Our target was a gammaproteobacterial protein annotated as containing an ABC-type transport auxiliary lipoprotein component domain. The site on it was made mostly of loops, with small contributions from strands and a helix, and the binder was a nanobody of 112 residues. Every structure and binding outcome described here was computed, and none was measured.

The target sequence was: MSLGSRHLPALLLLLASLSACSVLPEAEPIHVYRLPGTPLQAQPASSRLDRALRIATPKADRMLGSARIAVVPEGNRISAYQGARWSDDAPTLLRDRLIAAFREDGRTASVSSDDNHLHADLELLGDLRGFHAEYVGGKPQVRVSLDVNLVHSTSQRVLASRRFEVRQSAGDERLDSVVAAFGAAGDQLSRQLVDWTLAQGGRLAGR

The starting nanobody was: EVQLVESGGGLVQAGGSLRLSCVASGITLGDGFLAWYRQPPGNERDWVATIWGSSTKYADSVKGRFTVSRDNAKNTLYLQMNSLEPEDTATYYCWDLFRDIWGQGTLVTVSS

In silico complex, binder last:
């Protein structure tokens, strides 16, 4: 049974138009990760930094300065995991982790972010040089590298500088395990940075 | 809907050869950082080989015997395994690093 030759071209055009409408892709799901963190142990209050400390968001290049989870599978080629991102730009997450670390440590009188205009006596300024997974012999590790200046806010003089660099092995190749290693690397870097900053603050107080 | 499916495993005598295939669906492999891993019975998963663009790398235990390659027209990753040894007995997995997608694995058994 045919529809007759007059109706066949119209039916084909209608079917073609319906097909075009149905090809629009659905949005891909994006897995969003926090930077995990284990709270630092509070330290004895034998030496305190009785100064207001501001922690600036580290400067970073475009790859490290985004919400993409960076990976260097080999050599110097940097890329990112697909279908996944951080909950905020990576420098912001690290800054917030550092603020939490100073508060958990307990020896610093007040700590604030650079997102507000609160008074600060001292500033921590950073350049984020590494915040990525890398692979050695098929085994993932996370590298976090931060160049830090401790700055006197009113004079803008650099009081001390240091590079902090941490490498943390992941438990396995899965992204969840790599993200856990980012967290552990952040915790380890936070411990080192807090202790260093307190040591500089002790010099300032005695001088 | 995104899958990596390995095939080509089986039983082979020592000294023999097998070619494993990993066919992708729902994605295009062409730009991926792709790898073969293997898990011997009762052991952890070990890295075997990696291909990214024209770069290939191999674990020391398989250098000179195994070759990784990719056919973009067939959207397929290959592992050519020659001079097989009983120690090569494992489940072989393919992996796309950037998408964090693993295949289900294909069993290779090398008998003496």

Residues were numbered sequentially along each chain, without an antibody numbering scheme. One side of the site ran from target V71 through P73, E74 and R77 to S79, Y81 and Q82. The other comprised Y135, G137 and G138, along with E173, R174 and L175. In the starting model, the nanobody's CDR1 and CDR2 gathered around P73 and E74, framework residues met the glycines and E173, and CDR3 reached both sides.

Each candidate carried one edit and was compared with the parent sequence, meaning the best design up to that point.

We began with L97F in CDR3, and predicted affinity was far lower. The binder's leucine had rested against target V71, Y81 and Y135, whereas the phenylalanine variant could not be placed on the target with confidence. A rigid ring may have been too bulky for the space among those residues, though there was no reliable model to confirm this.

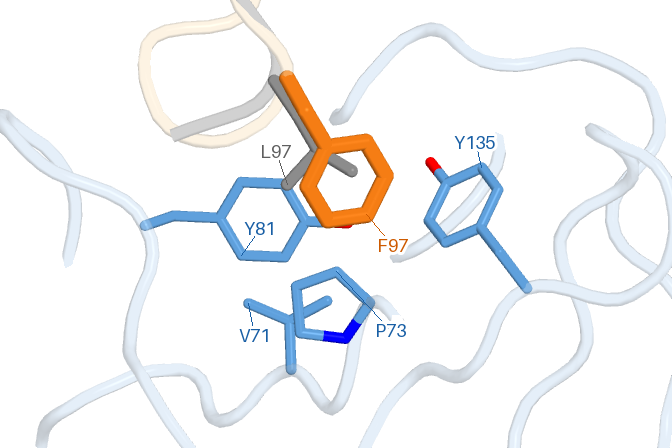
L97F overlaid on the earlier design's pose near target V71, P73, Y81 and Y135, with the old side chain gray, the new one orange and target residues blue. The close-ups each come from a single predicted structure, whose polar contacts are dashed; the text counts only contacts that most of the models share.

The next candidate, W52F in CDR2, underperformed in silico. Phenylalanine touched target P73, E74 and R77, just as tryptophan had. Elsewhere, however, binder F33 lost contact with target E74, and binder D100 with target R174. The smaller ring may have let this particular interface settle differently, and the starting design remained the parent sequence.

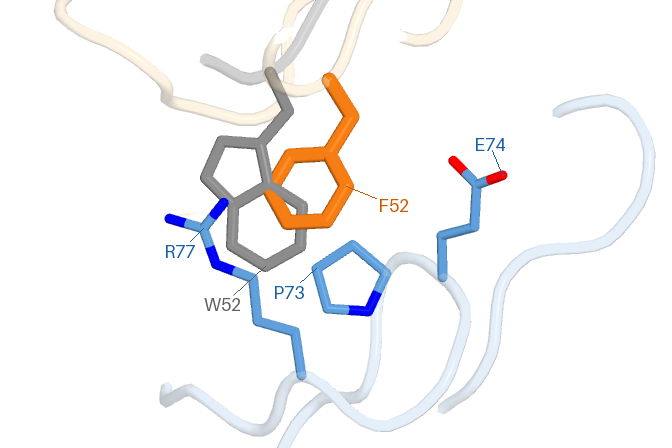
W52F beside target P73, E74 and R77.

With W95F in CDR3, computed binding went up. Tryptophan had lain against target Y135 and E173, and phenylalanine kept only E173, while framework Y37 of the binder gained packing against target G138. One reading is that the smaller aromatic let the neighboring framework sit closer. W95F was carried into the parent sequence.

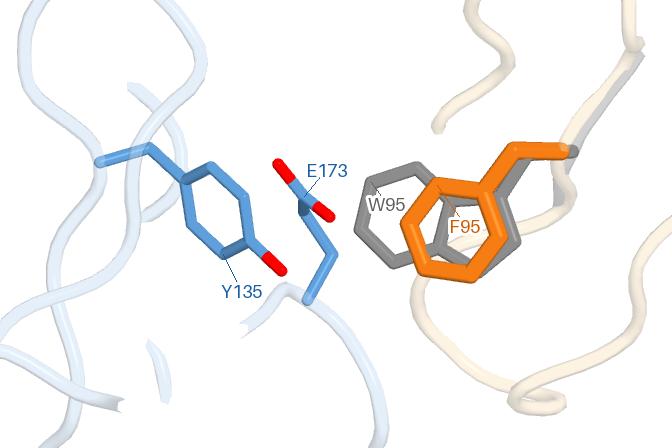
W95F with target Y135 and E173.

Then came F98T, also in CDR3, which underperformed by a wide margin in silico. The phenylalanine had spread across target V71, P73, S79 and Q82, and its backbone had hydrogen-bonded to that of Q82. With threonine, no dependable complex emerged. A small polar side chain could not cover the same surface, so the ring had probably helped anchor the loop.

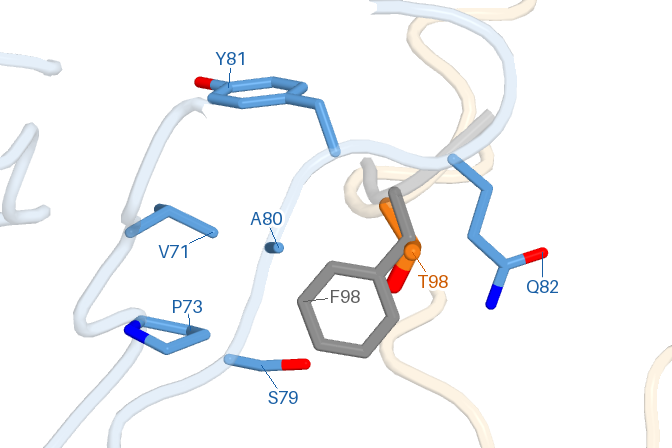
F98T overlaid on the earlier design's pose, among target V71, P73, S79, A80, Y81 and Q82.

One position along, R99F sent computed binding sharply down. The binder's arginine had both leaned on target Q82 and hydrogen-bonded to it, and the variant's binding mode was left uncertain. Phenylalanine has no side-chain donor to offer, which suggested that a flexible polar partner suited this glutamine better.

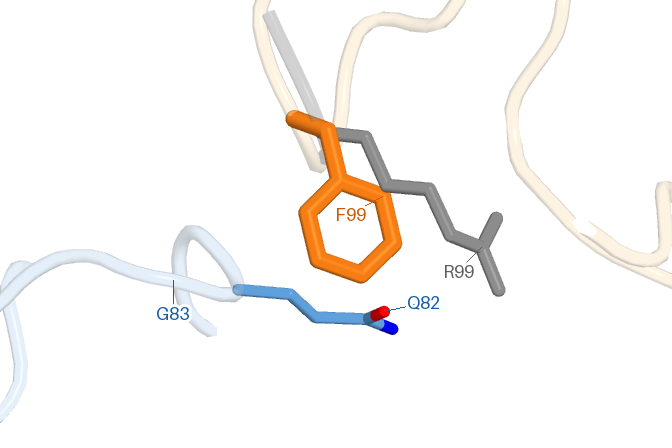
R99F overlaid on the earlier design's pose, near target Q82 and G83.

Back in CDR2, predicted affinity was lower for S55G. Serine had hydrogen-bonded to target E74, but glycine made no consistent contact with the target, and the packing of binder Y37 against target G138 disappeared too. Removing the side chain took away a partner for E74 and may also have loosened the loop.

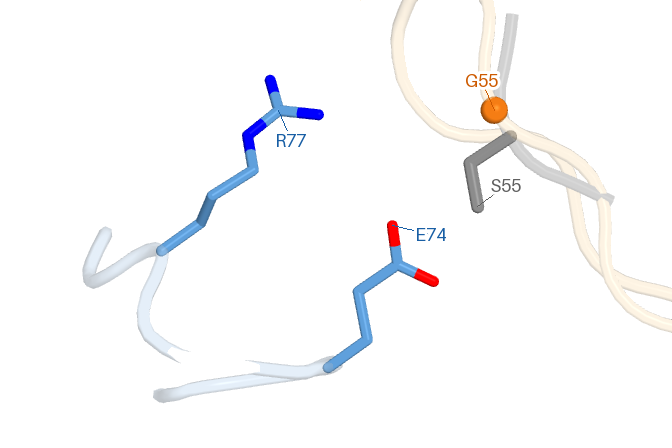
S55G near target E74 and R77.

The candidate carrying L97I outperformed the parent sequence in silico. Where leucine had reached target V71, Y81 and Y135, isoleucine touched only Y135. Binder F33 also came to rest on Y135, while binder Y37 and W102 lost their packing against target G138 and E173, respectively. These shifts did not obviously add up to a gain, but branching close to the backbone may have steadied CDR3 or left room for F33. The parent sequence now held W95F/L97I.

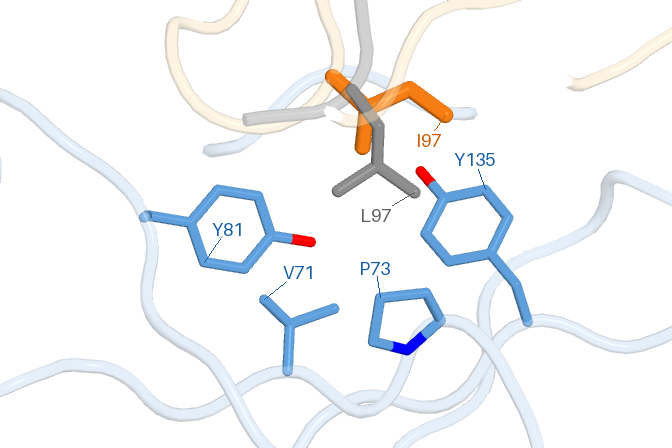
L97I among target V71, P73, Y81 and Y135.

In CDR1, F33Y gave a much lower predicted affinity. Tyrosine kept the phenylalanine's contacts with target P73 and Y135, and even added a hydrogen bond to the P73 backbone. The contacts therefore did not explain the loss. Possibly, fitting a hydroxyl into this spot and stripping away its water cost more than the new bond returned.

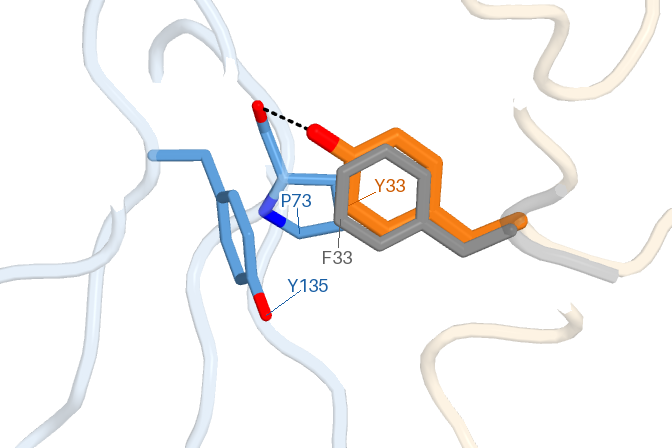
F33Y with target P73 and Y135.

Computed binding went down with D100I in CDR3. Aspartate had sat against target R174 and L175 and hydrogen-bonded to the L175 backbone. Isoleucine touched Y81 and L175, but gave up both R174 and the hydrogen bond. Binder W102 regained target E173, while binder F98 lost its packing against target Q82. Hydrophobic contact seemed a poor exchange for a short acidic group beside an arginine and an available backbone partner.

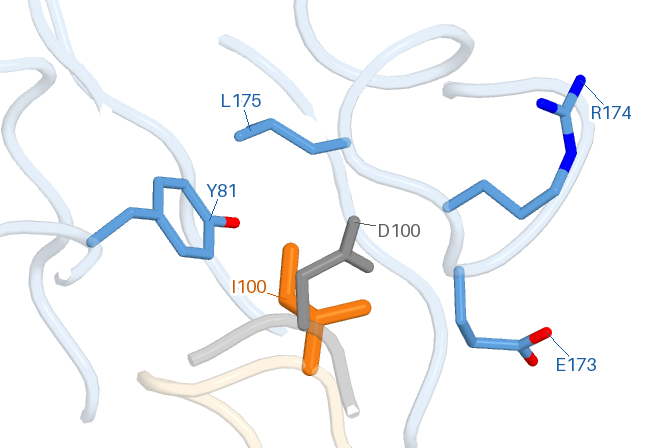
D100I near target Y81, E173, R174 and L175.

At the same position, D100E underperformed severely in silico. Glutamate preserved the charge, the contact with target L175 and the hydrogen bond to its backbone, but it too lost R174. Charge alone was evidently not enough. The extra methylene may have forced an awkward geometry, although the contacts gave little warning of so large a drop.

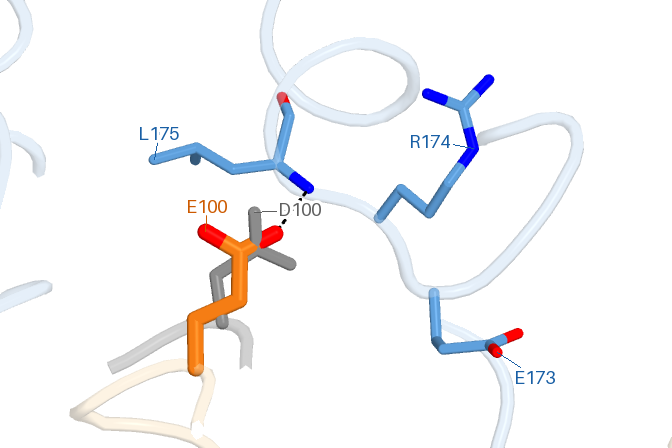
D100E near target E173, R174 and L175.

For I97V, predicted affinity was essentially unchanged. Valine met target Y135 as isoleucine had, so the missing carbon appeared to matter little. Both residues branch next to the backbone, which fitted the idea that this shape suited the position better than leucine or an aromatic ring. The parent sequence kept isoleucine.

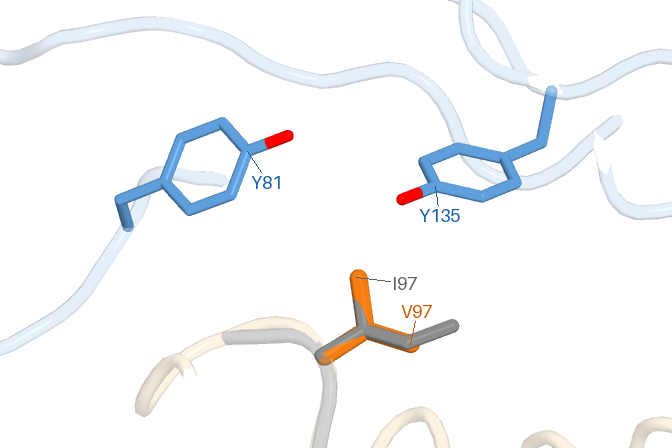
I97V with target Y81 and Y135.

W52F was then tried on the W95F/L97I background, and computed binding went up. Once more, both rings touched target P73, E74 and R77, but this time the contact losses seen earlier did not accompany the edit. The direct contacts could not explain the reversal. The CDR3 edits may have repositioned the binder enough to favor a smaller ring, a reminder that an edit's effect can depend on the surrounding sequence. W52F joined the parent sequence.

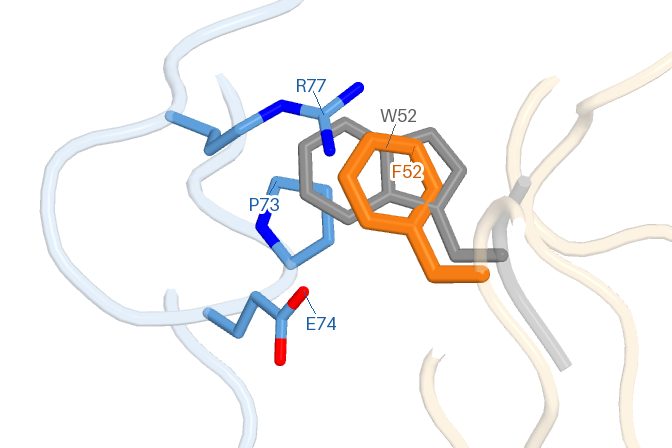
W52F on the W95F/L97I background, beside target P73, E74 and R77.

The S55I candidate performed about level with the parent sequence in silico. Isoleucine replaced serine's hydrogen bond to target E74 with packing against that residue. Meanwhile, binder K57 regained a salt bridge to E74 that the starting model had shown, and binder V2 and W102 picked up target E28 and E173, respectively. These gains may have offset the lost bond. Taken with the glycine result, this suggested that having a side chain here mattered more than having a hydroxyl. Serine stayed.

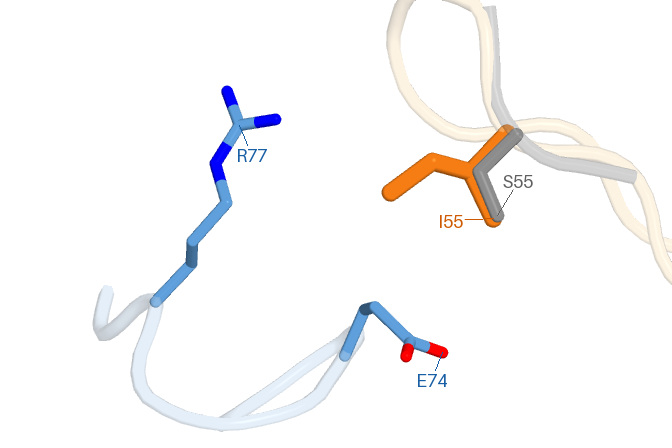
S55I near target E74 and R77.

D100E was revisited with W52F in place, and predicted affinity was far lower. As before, glutamate held on to target L175 and its backbone hydrogen bond, but lacked aspartate's contact with R174. The same result on a different background strengthened the inference that side-chain length mattered here.

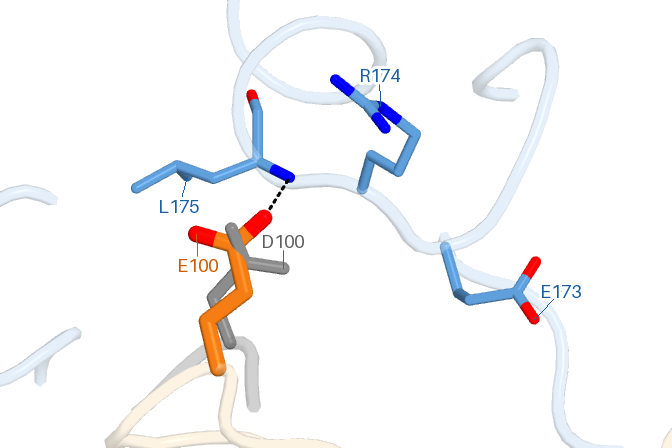
D100E on the W52F/W95F/L97I background, near target E173, R174 and L175.

With F52Y, computed binding hardly moved. Tyrosine lay against target P73, E74 and R77 just as phenylalanine had, and its hydroxyl added no hydrogen bond to the target. These more polar surroundings apparently tolerated the extra group, unlike those of binder position 33. Phenylalanine was retained.

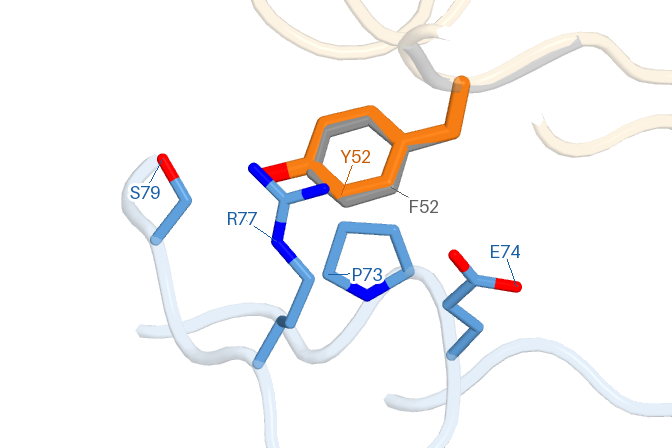
F52Y with target P73, E74, R77 and S79.

The best design overall was thus W52F/W95F/L97I. It far outperformed the starting nanobody in silico, and its interface was predicted with confidence.

Its sequence was: EVQLVESGGGLVQAGGSLRLSCVASGITLGDGFLAWYRQPPGNERDWVATIFGSSTKYADSVKGRFTVSRDNAKNTLYLQMNSLEPEDTATYYCFDIFRDIWGQGTLVTVSS

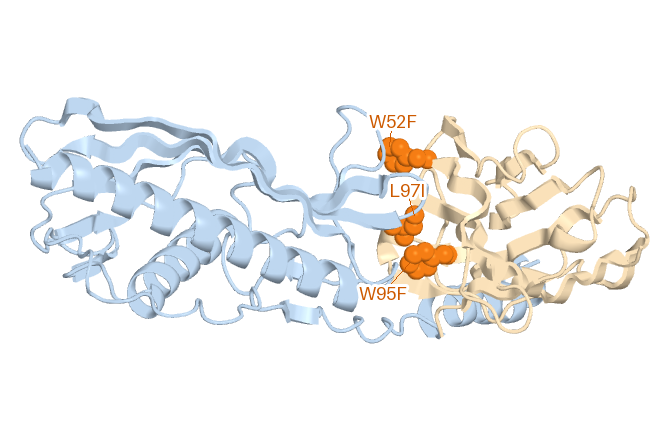
The whole final complex, with the target pale blue, the binder pale orange and the side chains that differ from the start shown as orange spheres.

So what did this target want from a binder? The predictions favored a CDR3 with aromatic F98 across target V71, P73, S79 and Q82, polar R99 hydrogen-bonded to Q82, and short, acidic D100 at R174 and L175. Around these, they favored compact side chains: phenylalanine over tryptophan at binder position 95 beside target E173, and isoleucine or valine at 97 against target Y135.

Near target P73, the models preferred phenylalanine to tyrosine at binder position 33. Phenylalanine or tyrosine suited 52, with phenylalanine overtaking tryptophan only after the CDR3 edits, and either serine or isoleucine served at 55 beside target E74. Framework Y37 and W47 stayed against the target's glycine loop, though neither was varied.

The predictions argued against a ring at binder position 97, threonine at 98, phenylalanine at 99, a hydroxyl at 33, glycine at 55, and a longer or hydrophobic residue at 100. Overall, they favored a good fit of size and shape over simply adding bulk or hydrogen bonds.